Interviewer: The starting design is a 64-residue minibinder against a bacterial hemerythrin domain-containing protein.

The target sequence is: MTPFPFSEREDMLHTEESESASEWSPATLHLVDEHERFRAKMAKWQKALEDSDDAERRRILRDIAAFLDGEVELHARKEDEVYFPALEPYHATLLMYEAHDLIRNEVASFKEALTAWERGELPFSKVQTALERVFTLLHDHFGEEELVYFPAAERNWSEAEKAEVWEKMQAFLRDESETQDTQNQQGGVKR

The starting binder is: SLEQKIERFAAQLAQLIRSYKAVEDRGGGPDNREELEALEILIYHYAKRLIELIEQYERERAAA

Predicted structure:
Amino acid sequence: MTPFPFSEREDMLHTEESESASEWSPATLHLVDEHERFRAKMAKWQKALEDSDDAERRRILRDIAAFLDGEVELHARKEDEVYFPALEPYHATLLMYEAHDLIRNEVASFKEALTAWERGELPFSKVQTALERVFTLLHDHFGEEELVYFPAAERNWSEAEKAEVWEKMQAFLRDESETQDTQNQQGGVKR
Amino acid sequence: SLEQKIERFAAQLAQLIRSYKAVEDRGGGPDNREELEALEILIYHYAKRLIELIEQYERERAAA
Repeated sequence: MTPFPFSEREDMLHTEESESASEWSPATLHLVDEHERFRAKMAKWQKALEDSDDAERRRILRDIAAFLDGEVELHARKEDEVYFPALEPYHATLLMYEAHDLIRNEVASFKEALTAWERGELPFSKVQTALERVFTLLHDHFGEEELVYFPAAERNWSEAEKAEVWEKMQAFLRDESETQDTQNQQGGVKR
Repeated sequence: SLEQKIERFAAQLAQLIRSYKAVEDRGGGPDNREELEALEILIYHYAKRLIELIEQYERERAAA
């Protein structure tokens, strides 16, 4: 029995997704652009870790942890709170919410491994393995969104819905900036 | 709860299968291929995840 064609779909869609992505709405293109930037950062860090001593490893891994807690988490929240809820009337989205929670859990495990390594309680290879699990999940998740969910959103959303999603995503980012400023102001004020 | 998660995934899997059938019955021929393939991918992943959740449920019941 031949495998179901899912394993071959990626090859079939390379050209079509590239052309479809160039025609996509600003909200979807924004998320695709973030995926591309994240892939570039992850590749650069993985390369740098190959050639690093422990002092450099510590700095790189802390930068990665900050990236995962910052840029990646914000990306996931834009999807959880705006993009996927807007897609729910047209497509099932539960798997994507769960993928985000799985990624969050693996990020927590990576951070625990990093702390243990910094204390001398864990070899670097275990931290590296934990990081590789996170990056593998991110690569798979980004690919699935680009192959399945982003085309579904673009196929189903009206121009008005696309504009509304983009406006909500932009407003979400403004609200997060205001929350961050308030926390910084409170943290800087003696009480 | 795990039971509620299983129910939600099963409901969405059923919805995906109904959507697949509806697109298939629409009679668009090759024009439907991309949509059918996207639905096939989702159905596969939902089924896989649902099996994992059921296995987890069974393990937790055996441990209780």

How does it sit?

Designer: Every structure and binding outcome here is computed, not measured. Both binder helices meet the target's Ala92 to Glu98 stretch. From the first, Arg8, Phe9, Gln12 and Leu16 pack against it; from the second, Tyr46 hydrogen-bonds to its backbone. Binder Lys5 and Arg49 form salt bridges with target Glu98. The second helix also reaches target Phe6, Arg9, Val148 and Arg155.

Interviewer: The first round is p.Glu34Leu, in the binder's second helix, where Glu34 has a backbone hydrogen bond to target Arg9. Is it worth pursuing?

Designer: Not for binding, which is predicted to be unchanged. Leu34 has no lasting contact with the target, so that hydrogen bond seems dispensable. The starting design remains the running best.

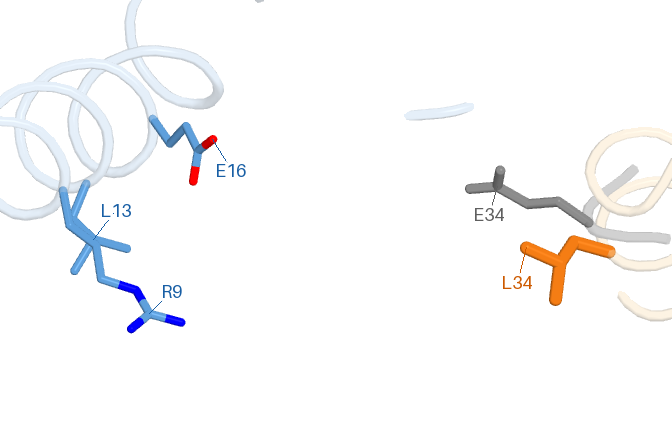
Binder replacement p.Glu34Leu near target Arg9, Leu13 and Glu16, with the old side chain gray, the new one orange and target residues blue. Here and below, any dashes link polar atoms that lie close in one sampled model; a bond that most other predictions lack is treated as absent in the text.

Interviewer: Binder Ile41 rests against target Phe6. Would dropping p.Ile41Val from the panel mean missing a better binder?

Designer: No, it is predicted to bind about the same. The shorter valine loses its hold on the target and the pose shifts, which suggests the Phe6 contact contributes little. It isn't kept.

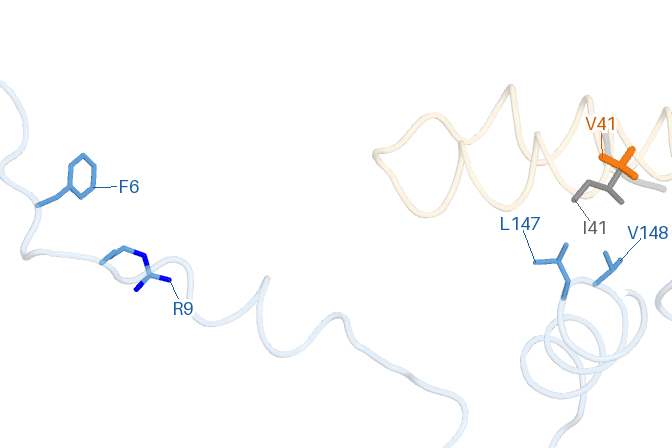
Replacement p.Ile41Val with target Phe6, Arg9, Leu147 and Val148.

Interviewer: Back to binder Glu34 and its bond to target Arg9. Explain what p.Glu34Pro does.

Designer: It leaves modelled binding about where it was, and isn't adopted. Pro34 makes no persistent target contact. Proline often disrupts helices, but this position lies early in the helix, where it may be easier to accommodate.

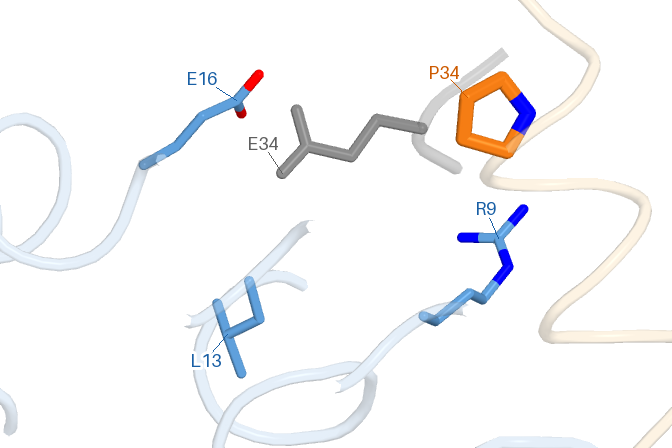
Replacement p.Glu34Pro with target Arg9, Leu13 and Glu16.

Interviewer: Binder Tyr44, in the second helix, has no regular partner on the target. Rate p.Tyr44Trp: helps, hurts or neutral?

Designer: Neutral, by prediction. Tryptophan finds no partner either, so the larger ring apparently adds nothing to the interface. Tyr44 stays.

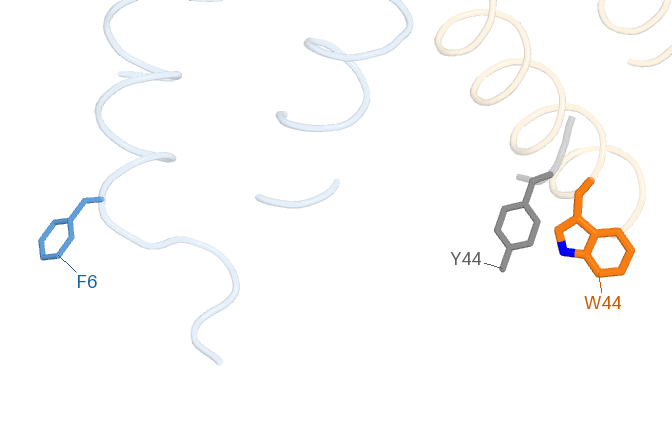
Replacement p.Tyr44Trp with target Phe6.

Interviewer: Next come p.Phe9Asp, p.Glu35Ala and p.Glu37Asp together. Binder Phe9 packs on target Leu94, Leu95 and Glu98, Glu35 lies against target Arg155, and Glu37 pairs with target Arg9. Worth pursuing?

Designer: No, predicted binding is worse, and the binder can't be placed reliably. Aspartate at position 9 would put a negative charge beside leucines and an acidic residue. That is a plausible cause, though the replacements aren't separated.

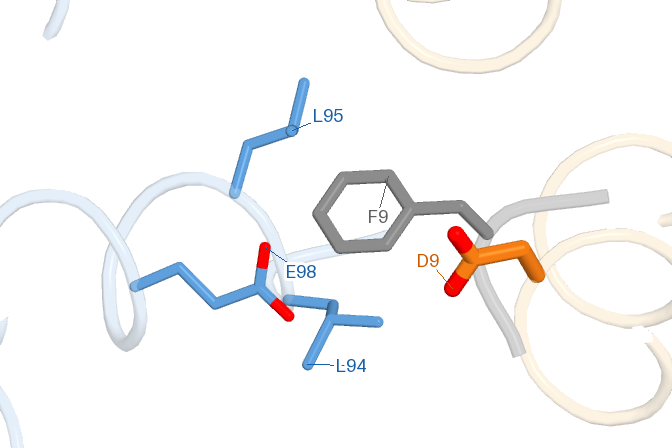
Replacement p.Phe9Asp with target Leu94, Leu95 and Glu98.

Interviewer: This round combines p.Glu34Leu, at the bond to target Arg9, with p.Leu42Ile, where the binder packs on target Val148. Would I miss a better binder by skipping it?

Designer: No, expected binding is similar, and the starting design stands. The pose shifts: Ile42 meets target Val148 and Tyr149, while Leu34 only grazes Phe6 and Arg9. Binder Gln15 and Leu39 gain contacts, but Phe9 and Tyr46 lose some packing, and Arg26 nears the like-charged target Arg155. Gains and losses may cancel.

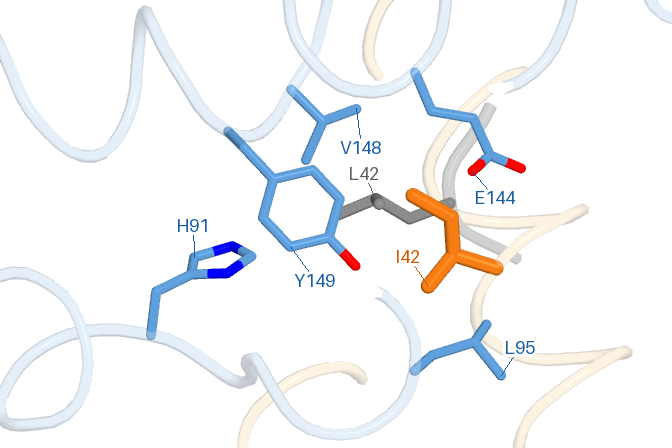
Replacement p.Leu42Ile with target His91, Leu95, Glu144, Val148 and Tyr149.

Interviewer: What does p.Glu34Val do, again at the binder residue bonded to target Arg9?

Designer: Computed binding hardly moves, so it isn't kept. The pose is too uncertain to read contacts from. With leucine, proline and valine all neutral, this position seems permissive.

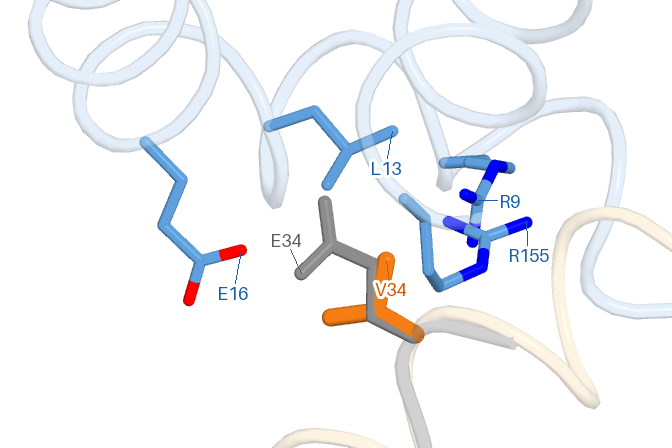
Replacement p.Glu34Val, laid onto the earlier design's pose, with target Arg9, Leu13, Glu16 and Arg155.

Interviewer: Rate p.Glu37Asp, p.Leu42Trp and p.Tyr44Asn together. Binder Glu37 has the salt bridge to target Arg9, Leu42 contacts target Val148, and Tyr44 has no consistent contact.

Designer: The set hurts predicted binding and yields no dependable pose. Tryptophan may be too bulky beside Val148, or the shorter aspartate may reach Arg9 poorly. Neither is tested alone.

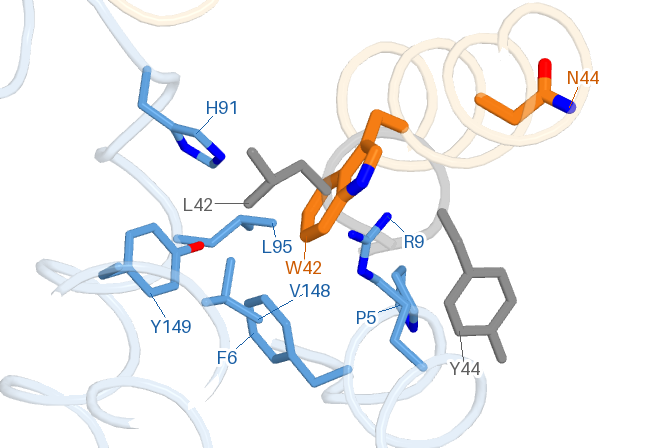
Replacements p.Leu42Trp and p.Tyr44Asn with target Phe6, Arg9, Val148, Tyr149 and nearby residues.

Interviewer: Is p.Gln12Leu with p.Tyr46Leu worth pursuing? Both binder residues pack on target Ala92 and Leu94. Gln12 hydrogen-bonds to the Leu94 backbone, and Tyr46 to the backbone from Thr93 to Leu95.

Designer: No, it is predicted to bind worse, with its placement unresolved. Leucine side chains can't form hydrogen bonds, so the pair probably leaves that stretch of target backbone without polar partners.

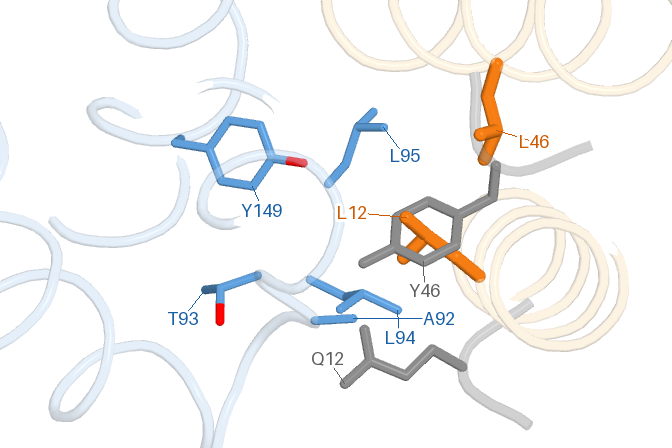
Replacements p.Tyr46Leu and p.Gln12Leu with target Ala92 to Leu95 and Tyr149.

Interviewer: Now p.Pro30Arg with p.His45Lys. Binder Pro30 has no stable target contact, and His45 just brushes target Leu95. If I drop the pair, do I miss a better binder?

Designer: Yes, predicted binding improves, and this becomes the running best. Lys45 packs on Leu95 and forms a salt bridge with target Glu144. Lysine suits both, having a hydrocarbon stem and a positive tip. Arg30 stays clear of the target, so Lys45 is the likelier contributor, though it isn't isolated.

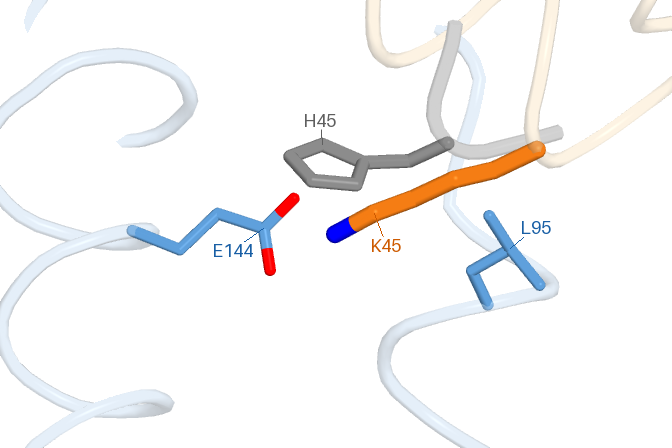
Replacement p.His45Lys with target Leu95 and Glu144.

Interviewer: On that design, explain p.Phe9Met with p.Arg49Tyr. Binder Phe9 covers target Leu94, Leu95 and Glu98, and Arg49 packs and pairs with Glu98.

Designer: They impair modelled binding, and no clear pose emerges. Tyrosine can't maintain a salt bridge, and flexible methionine may cover the leucines less well than a flat ring. Either could be responsible.

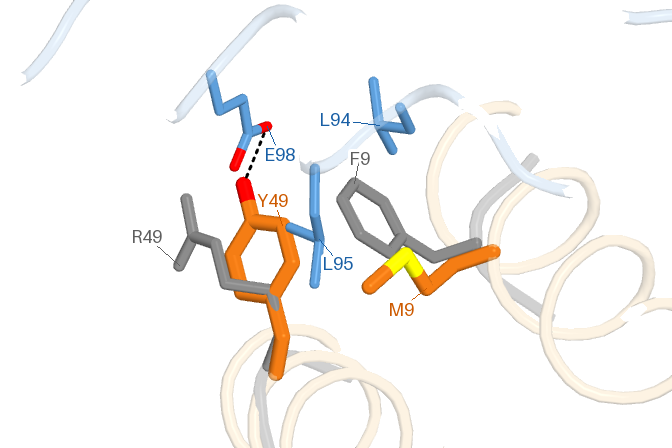
Replacements p.Phe9Met and p.Arg49Tyr with target Leu94, Leu95 and Glu98.

Interviewer: How would you rate p.Phe9Tyr with p.Leu42Met? Binder Phe9 has those same partners, while Leu42 now sits loosely by target Glu144, Val148 and Tyr149.

Designer: They hurt in the prediction, leaving the binding arrangement uncertain. Tyrosine's hydroxyl may fit poorly near the leucines. Every variant lacking Phe9 has fared worse, but always with other replacements present.

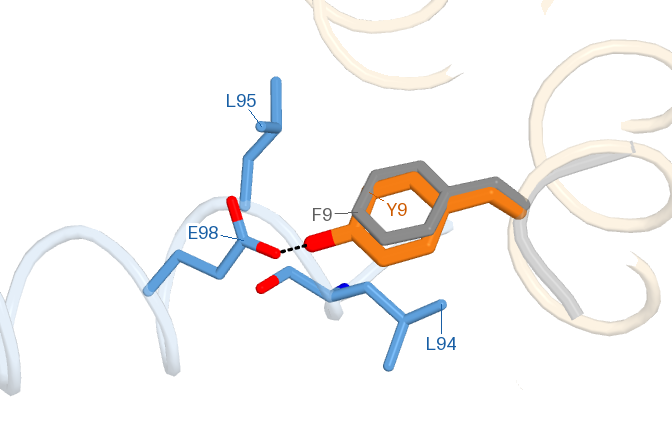
Replacement p.Phe9Tyr with target Leu94, Leu95 and Glu98.

Interviewer: Take p.Ala38Leu, p.Leu39Thr and p.Arg49Lys. Binder Ala38 and Leu39 lightly touch target Val148 and His91 respectively, and Arg49 pairs with target Glu98. Worth pursuing?

Designer: Not for binding; the prediction is about level, so the running best holds. Lys49 preserves both the packing and the salt bridge, suggesting either positive side chain can serve. Leu38 only skims target Phe4, Leu147 and Val148, and Thr39 loses contact.

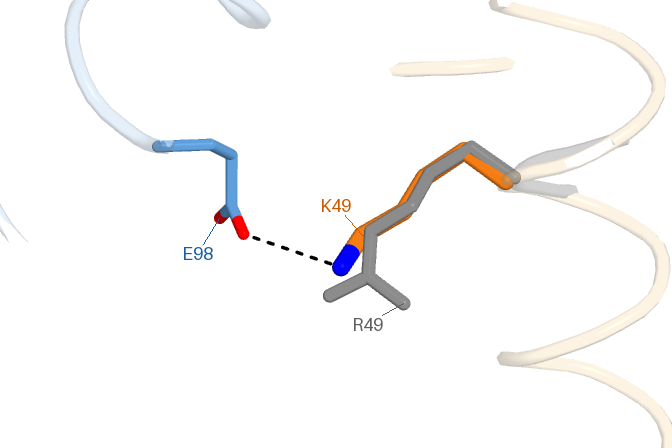
Replacement p.Arg49Lys with target Glu98, the old binder laid onto the new pose.

Interviewer: Next are p.Gln12Val, p.Leu39Tyr and p.Tyr46Phe. Binder Gln12 now bonds to the target backbone at Thr93 and Leu94, Tyr46 at Leu94 and Leu95, and Leu39 grazes His91. Would omitting this set cost me a better binder?

Designer: No, drop it; predicted binding falls sharply, with no trustworthy pose. Phenylalanine keeps the ring but lacks the hydroxyl, and valine has no polar group. Losing those backbone bonds is a likely cause, although the bulkier Tyr39 could contribute.

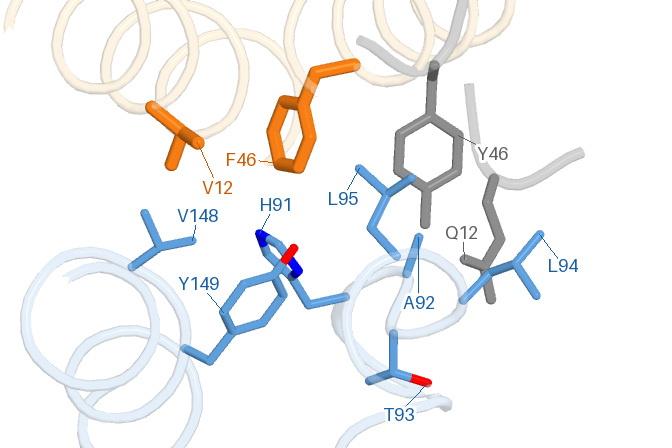
Replacements p.Tyr46Phe and p.Gln12Val with target His91 to Leu95, Val148 and Tyr149.

Interviewer: Explain p.Gln12Arg, p.Tyr46Phe and p.Arg49His together. They replace those same backbone-bonding binder residues and the arginine paired with target Glu98.

Designer: They greatly impair computed binding, and the model doesn't settle on a pose. The hydroxyl is gone again, arginine is longer than glutamine and positively charged, and mostly neutral histidine is a poor partner for Glu98. The blame can't be divided.

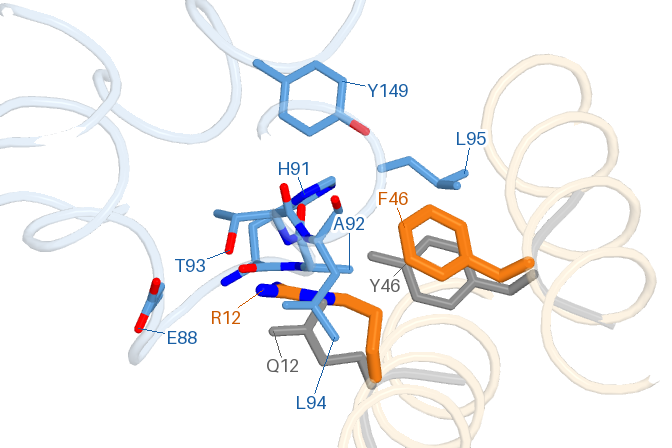
Replacements p.Gln12Arg and p.Tyr46Phe, laid onto the earlier design's pose, with target Glu88, His91 to Leu95 and Tyr149.

Interviewer: Rate p.Gln12Glu alone. Binder Gln12 packs on target Ala92 and Leu94 and bonds to the backbone of Thr93 and Leu94.

Designer: It helps predicted binding greatly and becomes the running best. Glu12 keeps the same contacts, so they alone don't explain the gain. Glutamate has nearly the same shape, and its carboxylate may accept hydrogen bonds from backbone NH groups more strongly. Elsewhere, binder Ala38 and Leu39 now pack on target Leu147 and Val148 respectively, Phe9 and Tyr46 shed some packing, and Arg26 approaches the like-charged target Arg155.

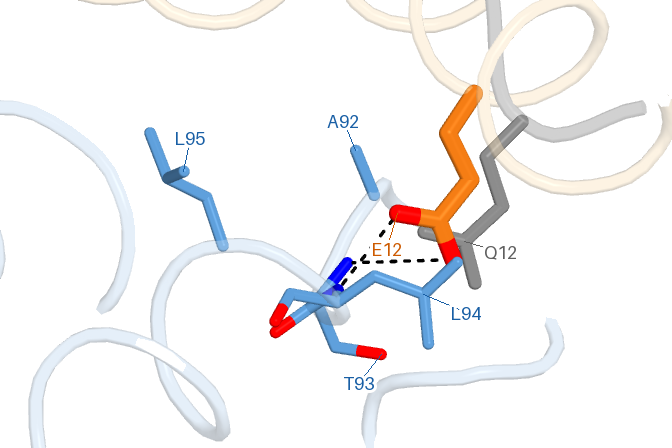
Replacement p.Gln12Glu with target Ala92, Thr93, Leu94 and Leu95.

Interviewer: With binder Ala38 now against target Leu147, is p.Ala38Gly worth pursuing?

Designer: No, it is predicted to bind far worse, so alanine stays. Gly38 has only a faint contact with target Val148, and binder Arg49 loses its packing on target Glu98, though not the salt bridge. Removing the methyl group probably costs both hydrophobic contact and helix stability.

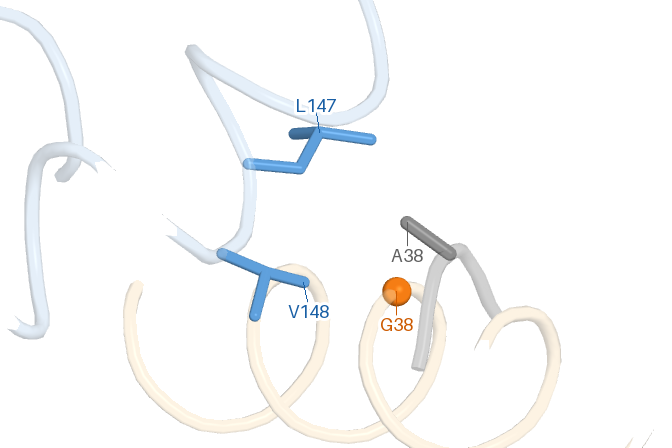
Replacement p.Ala38Gly with target Leu147 and Val148.

Interviewer: This round has p.Ser19Ile, p.Glu34Leu and p.Leu42Ile. Binder Ser19 hydrogen-bonds to target His91, Glu34 now lies against Leu147, and Leu42 packs on Glu144, Val148 and Tyr149. Would dropping these mean missing a better binder?

Designer: Yes, keep them; predicted binding improves, giving a new running best. Ile19 packs on His91, Ile42 adds target Leu95 to its partners, and Leu34 only brushes Leu147. Binder Gln15 gains a bond to the backbone of target Tyr90. The replacements at 34 and 42 were neutral together earlier, which points toward hydrophobic packing by Ile19, but the background has changed since, so the credit is uncertain.

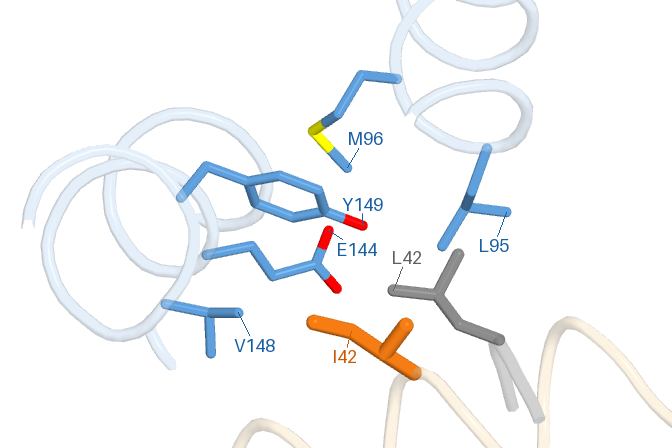
Replacement p.Leu42Ile with target Leu95, Met96, Glu144, Val148 and Tyr149.

Interviewer: Which design is best overall?

Designer: That one, carrying p.Gln12Glu, p.Ser19Ile, p.Pro30Arg, p.Glu34Leu, p.Leu42Ile and p.His45Lys. It is predicted to bind far better than the start, with a confidently modelled interface.

Its sequence is: SLEQKIERFAAELAQLIRIYKAVEDRGGGRDNRLELEALEIIIYKYAKRLIELIEQYERERAAA

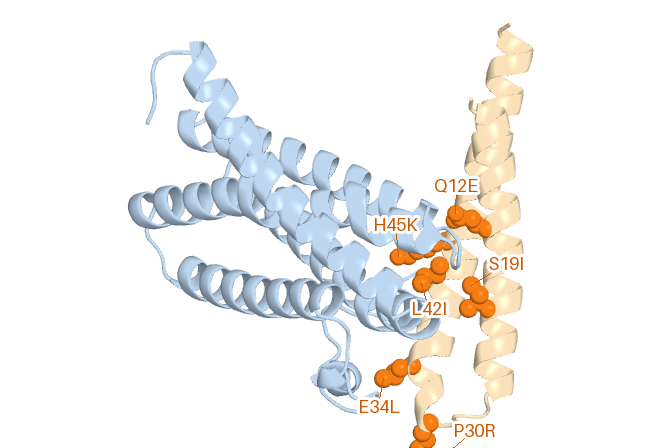
The whole final complex, with the target pale blue, the binder pale orange and side chains that differ from the start as orange spheres.

Interviewer: What does this target want from a binder?

Designer: The predictions favor polar partners for the target backbone from Thr93 to Leu95: glutamate at binder position 12, the clearest single gain, and tyrosine at 46. Binder Gln15 extends that bonding along the loop. Around it they favor hydrophobic packing, with binder Phe9 on target Leu94, Ile19 on His91, Ala38 on Leu147, and Leu39 and Ile42 on Val148. The target's acids suit positive side chains: binder Lys45 for Glu144, and Lys5 plus arginine or lysine at 49 for Glu98. Binder position 34 seems tolerant.

The predictions argue most directly against glycine at binder position 38. On evidence from combined replacements only, they also disfavor stripping the polar groups from 12 and 46, replacing Phe9, removing the charge at 49, and putting tryptophan or methionine at 42.